Biochemist: What surface does this nanobody cover on its target, an RNA polymerase sigma-70 region 2 domain-containing protein?

Structural biologist: A patch of helices and adjoining loops, mixing hydrophobic and polar side chains. Every structure and outcome here is computed, not measured.

Biochemist: The target sequence is: MSRFQKNTTRKEAFKEIIDNYSRKLYCFLRKLGIDHEDIDELIQDVFLKLWRTEIFKSAIDLALYHLTAMHAMVFLEKAMVQVNGLTSKELMIIILKDQEEFNLTQIAQIMTSSVDEIRRIFEWACLRSINRIYKISKYGTHA

The starting nanobody, numbered sequentially rather than by an antibody scheme, is: QVQLVESGGGLVQPGRSLRLSCAASGYSFAALILAWYRQAPGKQRELVASIVFYGSPEYADSVKGRFTISRDNGKNTVYLQMNSLKPEDTAVYYCNVEGDEYWGQGTQVTVSS

Modelled complex:
Amino acid sequence: MSRFQKNTTRKEAFKEIIDNYSRKLYCFLRKLGIDHEDIDELIQDVFLKLWRTEIFKSAIDLALYHLTAMHAMVFLEKAMVQVNGLTSKELMIIILKDQEEFNLTQIAQIMTSSVDEIRRIFEWACLRSINRIYKISKYGTHA
Amino acid sequence: QVQLVESGGGLVQPGRSLRLSCAASGYSFAALILAWYRQAPGKQRELVASIVFYGSPEYADSVKGRFTISRDNGKNTVYLQMNSLKPEDTAVYYCNVEGDEYWGQGTQVTVSS
């Protein structure tokens, strides 16, 4: 009886995690430029891996974003020929900071890196991104 | 390409200590979650302890206060300090990286009077 109730409770808690995070992760992957059909497969893999880790309550959102970012990085590196000149890592850090609104400490946790390294990459990537956007928009009357 | 090598097991008397280590190779970045599992003969593999890159470790109730998990983030290496060992701790110990489905050979821990 307790084993049955324990398994049911775990499945119910995990379903809540899926329901609470699926849209957030979907939107994050769309911001990275990943097509919706590829996103469904990526998200399934992330949740399967999270299930296998036998989740602890703390840091669930950082764990989900880490797993999602690492899976997405593999995809981006294979598919990416980019006009903006950013590496996959630079793009990831910019999206996490500016679109997902994580601070640099949280991004360092997600990327399993030092805060100093993340700060350096972010600052340089911002300068390169601004230059690329300015060049892409082409000079003139556009504003 | 991922390889997990557990070490540090052995035969010890009850009340003694062992320190396990696991070297994980083939990663391009540090793992967020590292864990120790154990499997006794005829039983399912069970979680013993886990640690996130910068978070507090978590332990199974049966080992709290006796076992300590730690990691070296620079090397993707995880450790398990096992104090006050009991015959019930006898098992093959395995490390795991981020819920990966691949496992190493494990390291045998035998606690026998």

Would swapping binder Val52 to Leu and Tyr54 to Gln, in CDR2, outcompete the starting design?

Structural biologist: Yes, it is predicted to, and both swaps carry forward. Val52 has no steady contact, whereas leucine brushes target Ala59 and Gln109. Gln54 gives up tyrosine's packing on target Leu62 but keeps Gln109 and adds a backbone hydrogen bond to it. Either swap could be responsible.

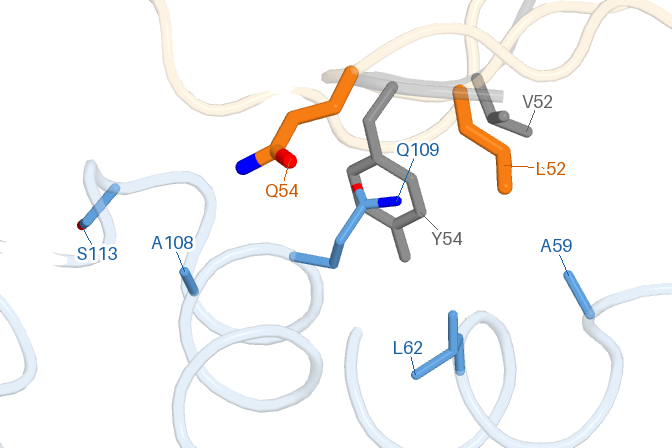
Val52 to Leu and Tyr54 to Gln, old side chains gray and new orange, with target Ala59, Leu62 and Gln109 in blue. These views use one predicted model apiece and draw its polar contacts as dashes; some don't hold up in repeat predictions, and the text doesn't count them.

Biochemist: Would Ala30 to Pro with Ala31 to Pro, in CDR1, help or hurt?

Structural biologist: Help, by prediction, so this becomes the best design so far. Pro30 keeps the backbone hydrogen bond to target Thr112 and adds packing there, while position 31 stays peripheral. Prolines restrict the backbone and may hold the loop in a suitable shape.

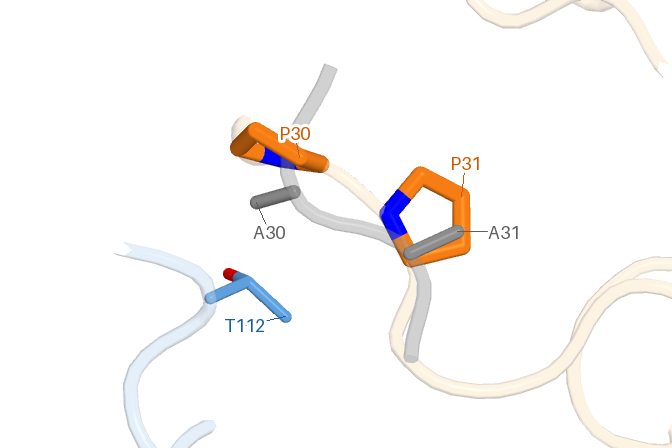
Ala30 to Pro and Ala31 to Pro beside target Thr112.

Biochemist: Should Gly99 to Asp, in CDR3, bind worse in the model?

Structural biologist: No, about the same, and glycine stays. Glycine only skims target Lys49, Arg52 and Thr53. Aspartate rests against Lys49 and Leu67 but forms no salt bridge, so extra contact alone seems to buy nothing.

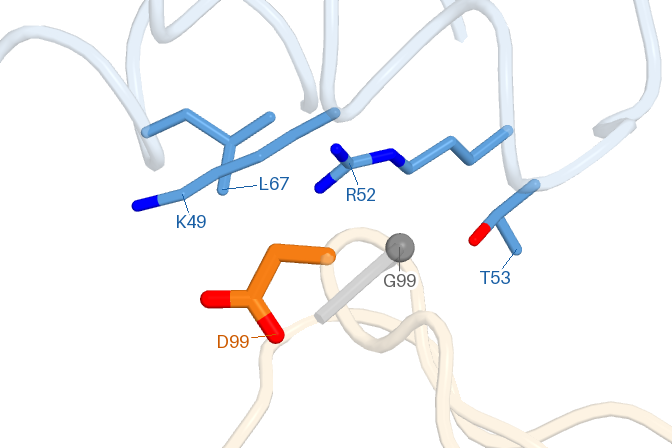
Gly99 to Asp with target Lys49, Arg52, Thr53 and Leu67.

Biochemist: Does Pro30 to Ala with Ile33 to Asn leave predicted affinity intact?

Structural biologist: No, it drops sharply, and the binder cannot be placed reliably. Alanine already served at 30 in earlier designs, so suspicion falls on Asn33, a polar group where isoleucine lies near hydrophobic target Ile55 and Ala63.

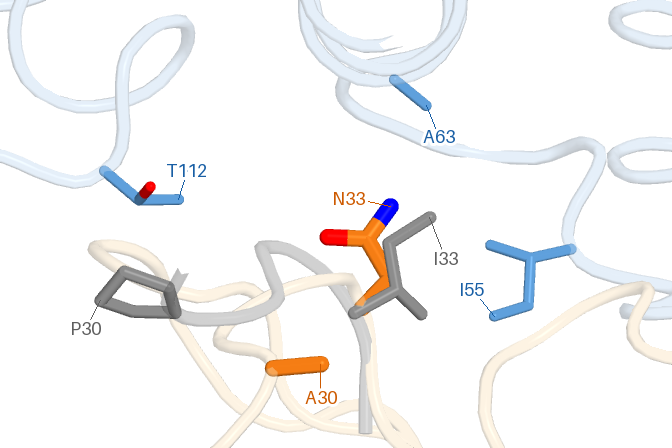
Pro30 to Ala and Ile33 to Asn laid onto the earlier pose, with target Ile55, Ala63 and Thr112.

Biochemist: Would the CDR3 variant Glu101 to Asp outcompete the best design so far?

Structural biologist: No, it is expected to lose. The shorter acid keeps the salt bridge to target Arg52, and binder Asp100 even gains one to target Lys49. The contacts don't explain the loss.

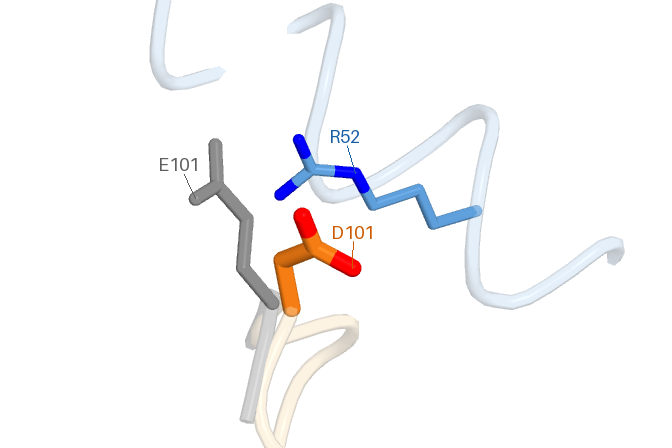
Glu101 to Asp beside target Arg52.

Biochemist: Would Leu52 to Ile help or hurt?

Structural biologist: Hurt badly, the prediction says. Isoleucine presses on target Ala59, which leucine only grazes, and binder Phe53 loses its packing on target Thr112 and Ser113. Branching close to the backbone may displace the loop.

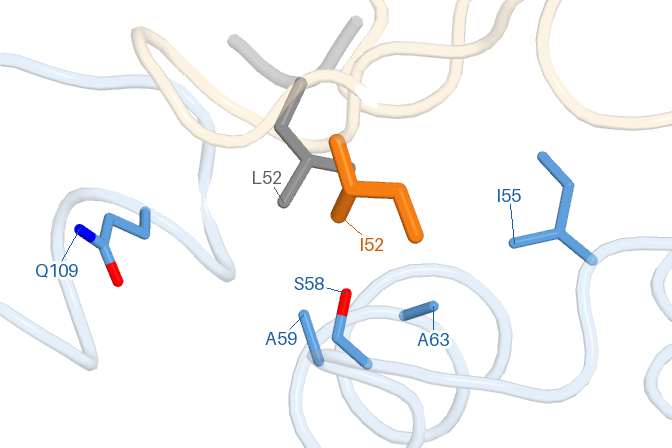
Leu52 to Ile with target Ala59 and Gln109.

Biochemist: Should we expect Glu98 to Tyr, in CDR3, to bind worse?

Structural biologist: No, it should bind better, and it becomes the best design so far. Glutamate hydrogen-bonds to target His66. Tyrosine gives that up and, as the binder shifts, nestles against target Leu50, Thr53, Ile55, Ala63 and Leu67. That largely hydrophobic patch probably suits a ring better than a charge. Framework Leu47 also gains packing on target Phe56.

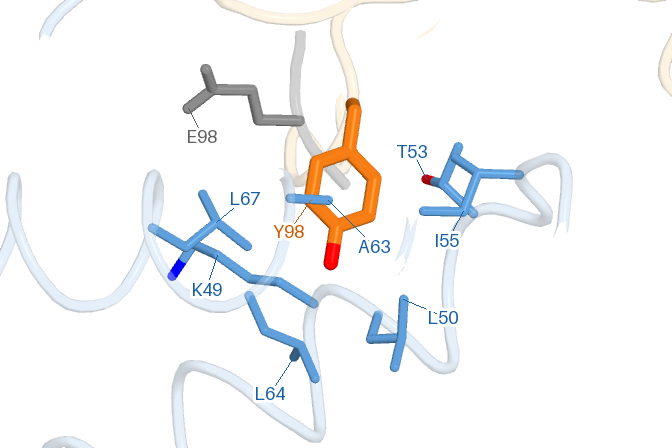
Glu98 to Tyr with target Leu50, Thr53, Ile55, Ala63 and Leu67.

Biochemist: Does computed affinity survive Gln54 to Tyr with Glu58 to Asn, both in CDR2?

Structural biologist: No, it falls steeply. Tyr54 keeps glutamine's contacts and extends to target Ala108, Ser114 and Val115. Asn58, like glutamate, lies against target Phe56 and hydrogen-bonds to Ser58. Binder Tyr98 loses target Leu67, but the contacts hardly explain so large a fall.

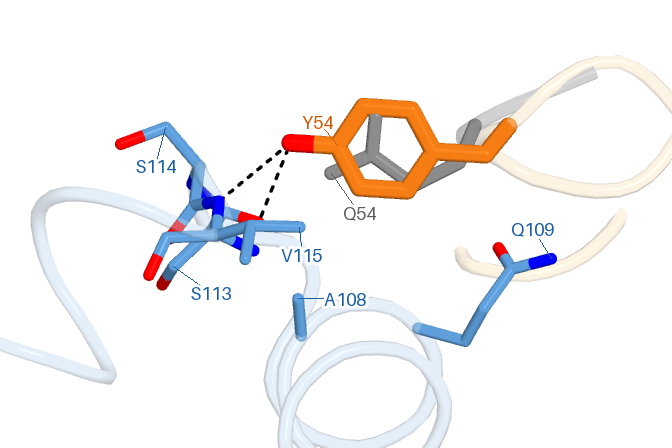
Gln54 to Tyr with target Ala108, Gln109, Ser113, Ser114 and Val115.

Biochemist: Would Gln54 to Phe with Tyr98 to Asp beat the best design so far?

Structural biologist: No, it is predicted to lose heavily. Phe54 lacks glutamine's hydrogen bonds to target Gln109 and Ser113. The binder shifts, and Asp98 bonds to target His66, keeping only Leu67 of the hydrophobic patch. Both losses may matter.

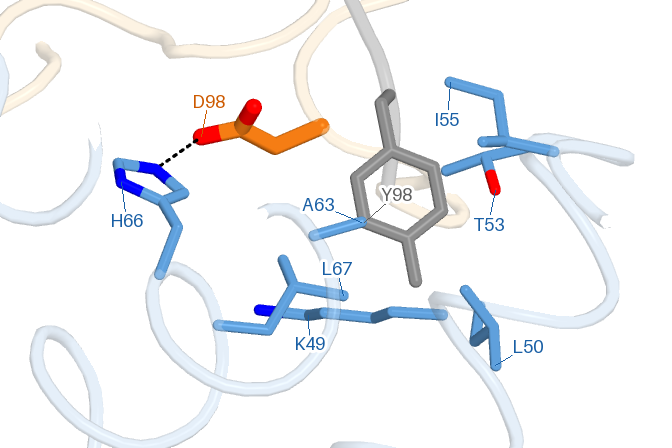
Tyr98 to Asp with target Leu50, Ile55, His66 and Leu67.

Biochemist: Would Pro30 to Val with Glu58 to Thr help or hurt?

Structural biologist: Hurt greatly in the prediction, leaving no trustworthy placement. Valine lacks the ring that proline sets against target Thr112, and threonine may be too short to replace glutamate at target Phe56 and Ser58. Their effects can't be separated.

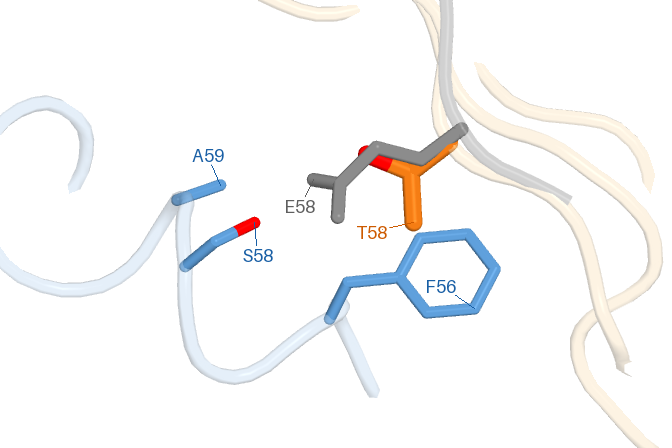
Glu58 to Thr laid onto the earlier pose, with target Phe56, Ser58 and Ala59.

Biochemist: Should Gln54 to Tyr with Glu101 to Asp weaken modelled binding?

Structural biologist: Yes, it comes out worse. Tyr54 retains the hydrogen bonds to target Gln109 and Ser113, and Asp101 keeps the Arg52 salt bridge with less packing. Asp101 alone is already unfavorable, so tyrosine need not be the cause.

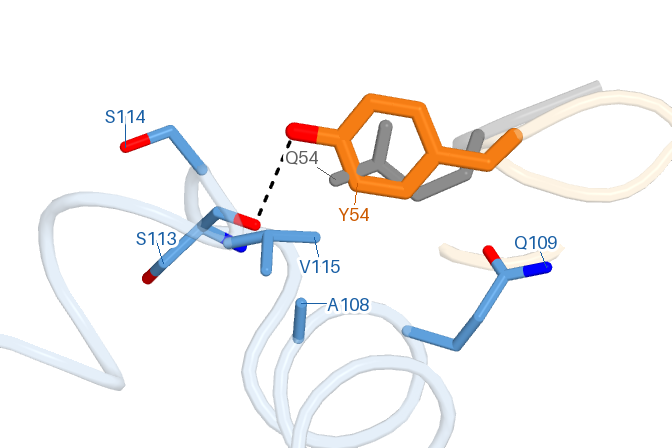
Gln54 to Tyr with target Ala108, Gln109 and Ser113.

Biochemist: Does Phe29 to Ala, in CDR1, with Tyr98 to Asn preserve predicted affinity?

Structural biologist: No, it drops. Alanine loses phenylalanine's packing on target His66 and Met70. Asn98 hydrogen-bonds to His66 but leaves most of tyrosine's patch uncovered. Removing both rings probably buries less hydrophobic surface.

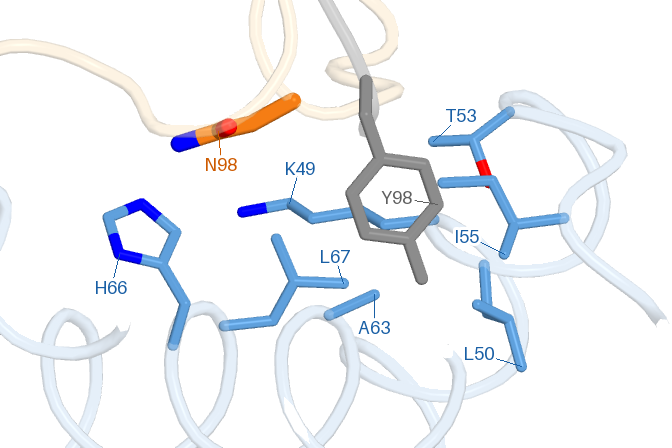
Tyr98 to Asn with target Leu50, Ile55, His66 and Leu67.

Biochemist: Would Ser50 to Asp, in CDR2, outcompete the best design so far?

Structural biologist: No, it is expected to lose by a wide margin. Both residues sit against target Phe56, and aspartate adds a hydrogen bond to its backbone. Stripping water from a charge beside that ring probably costs more than the bond returns.

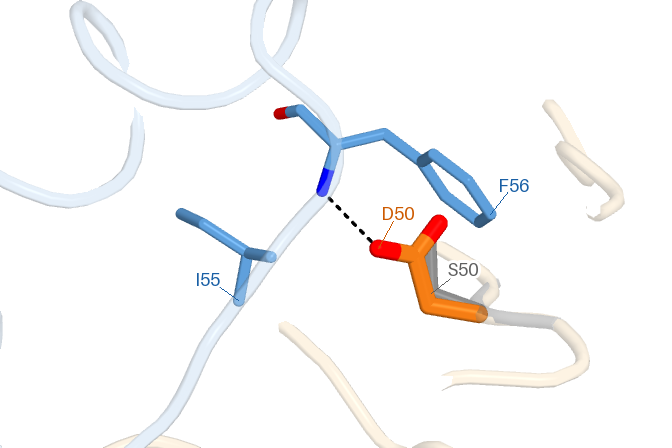
Ser50 to Asp with target Ile55 and Phe56.

Biochemist: Would Ser50 to Gly help or hurt?

Structural biologist: Neither, really, by prediction, so serine stays. Glycine makes only glancing contact with target Phe56. Serine's packing therefore looks dispensable, suggesting that aspartate's problem is its added charge or bulk.

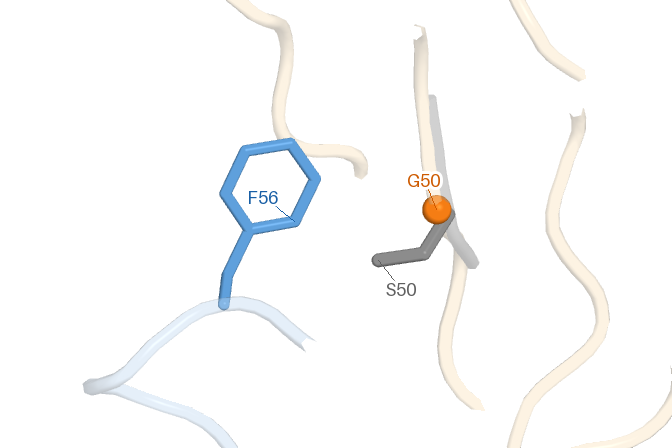
Ser50 to Gly beside target Phe56.

Biochemist: Should Glu58 to Phe with Tyr98 to Met bind worse in the model?

Structural biologist: Yes, far worse, with no dependable binding arrangement. Phenylalanine cannot make glutamate's side-chain hydrogen bond to target Ser58, and flexible methionine may fill the hydrophobic patch less well than tyrosine. Every variant lacking Glu58 fares very poorly, though each carries another swap.

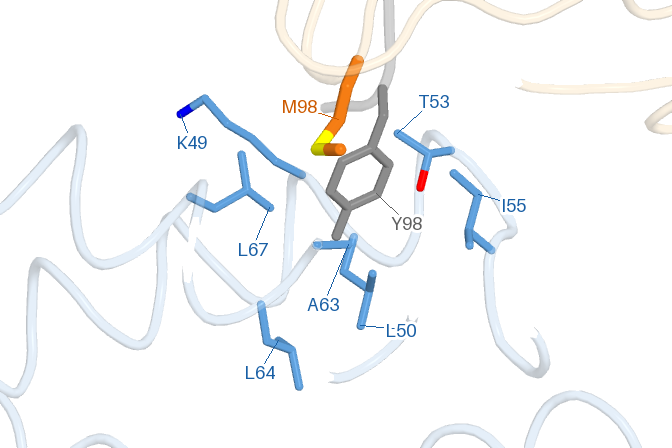
Tyr98 to Met with target Leu50, Thr53, Ile55, Ala63 and Leu67.

Biochemist: Does Leu32 to Arg, in CDR1, with Leu52 to Gly leave computed affinity intact?

Structural biologist: No, it plunges, and the binder's position becomes uncertain. Leu32 lies against target Leu62, His66 and Gln109, where a long, charged arginine may fit badly. Glycine also removes the side chain with which Leu52 meets Gln109.

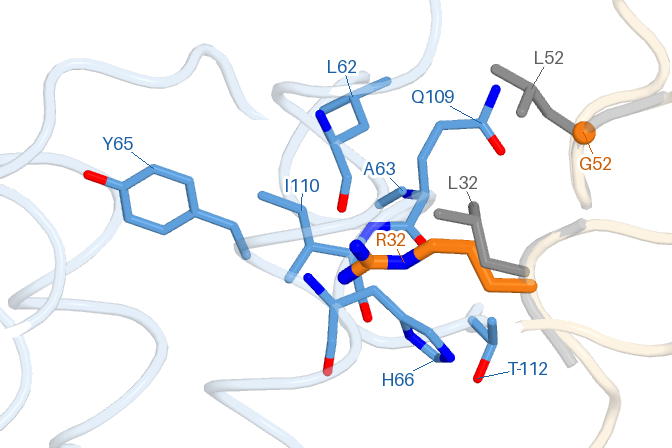
Leu32 to Arg and Leu52 to Gly laid onto the earlier pose, with target Leu62, His66 and Gln109.

Biochemist: Would Pro31 to Thr with Gln54 to Pro outcompete the best design so far?

Structural biologist: No, it is predicted to trail far behind. Position 31 stays marginal, but Pro54 loses the hydrogen bonds to target Gln109 and Ser113. Proline has no backbone NH to donate, making it the likelier culprit.

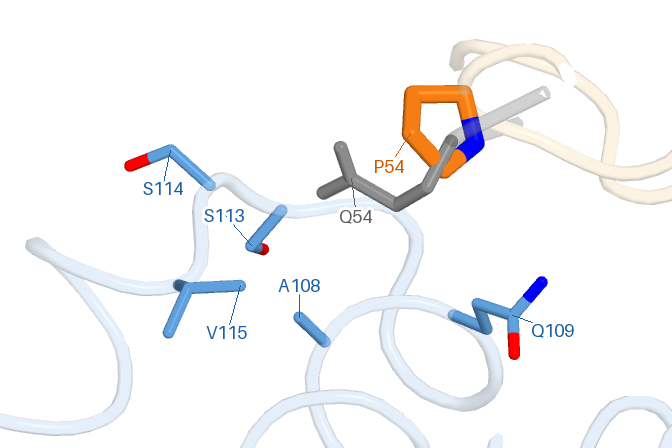
Gln54 to Pro with target Gln109 and Ser113.

Biochemist: Would Phe53 to Gln, in CDR2, with Tyr98 to Asn help or hurt?

Structural biologist: Hurt, the prediction says. Gln53 keeps target Thr112 but loses Ser113 and the backbone bond to Gln109. Asn98 again trades most of the hydrophobic patch for target His66. The binder shifts, and new packing by its Phe29 apparently cannot compensate.

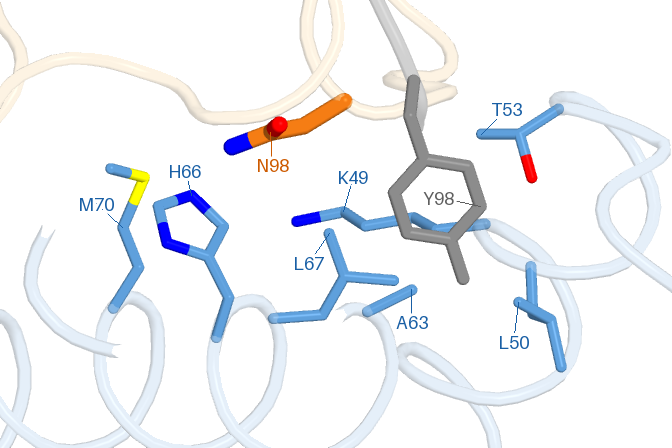
Tyr98 to Asn with target Leu50, Ala63, His66 and Leu67.

Biochemist: Which design is best overall?

Structural biologist: The one combining Ala30 to Pro, Ala31 to Pro, Val52 to Leu, Tyr54 to Gln and Glu98 to Tyr. It is predicted to bind far better than the start, with a confidently modelled interface. Its sequence is: QVQLVESGGGLVQPGRSLRLSCAASGYSFPPLILAWYRQAPGKQRELVASILFQGSPEYADSVKGRFTISRDNGKNTVYLQMNSLKPEDTAVYYCNVYGDEYWGQGTQVTVSS

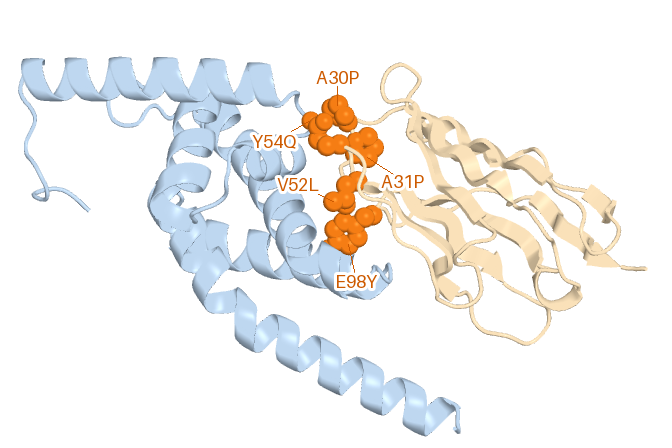
The final complex, target pale blue and binder pale orange, with side chains that differ from the start as orange spheres.

Biochemist: What does this target want from a binder?

Structural biologist: The predictions favor tyrosine at binder position 98, covering the hydrophobic patch around target Leu50, Ile55 and Leu67. Single swaps also support leucine over isoleucine at 52, a small uncharged residue at 50 against target Phe56, and glutamate over aspartate at 101 opposite target Arg52.

Paired swaps suggest, less firmly, prolines at 30 and 31 near target Thr112, hydrophobic side chains at 29, 32, 33 and 53, Gln54 hydrogen-bonding to target Gln109 and Ser113, and Glu58 reaching target Ser58. The predictions argue against putting charges on the hydrophobic surfaces, placing proline at 54, or assuming that more contacts mean tighter binding.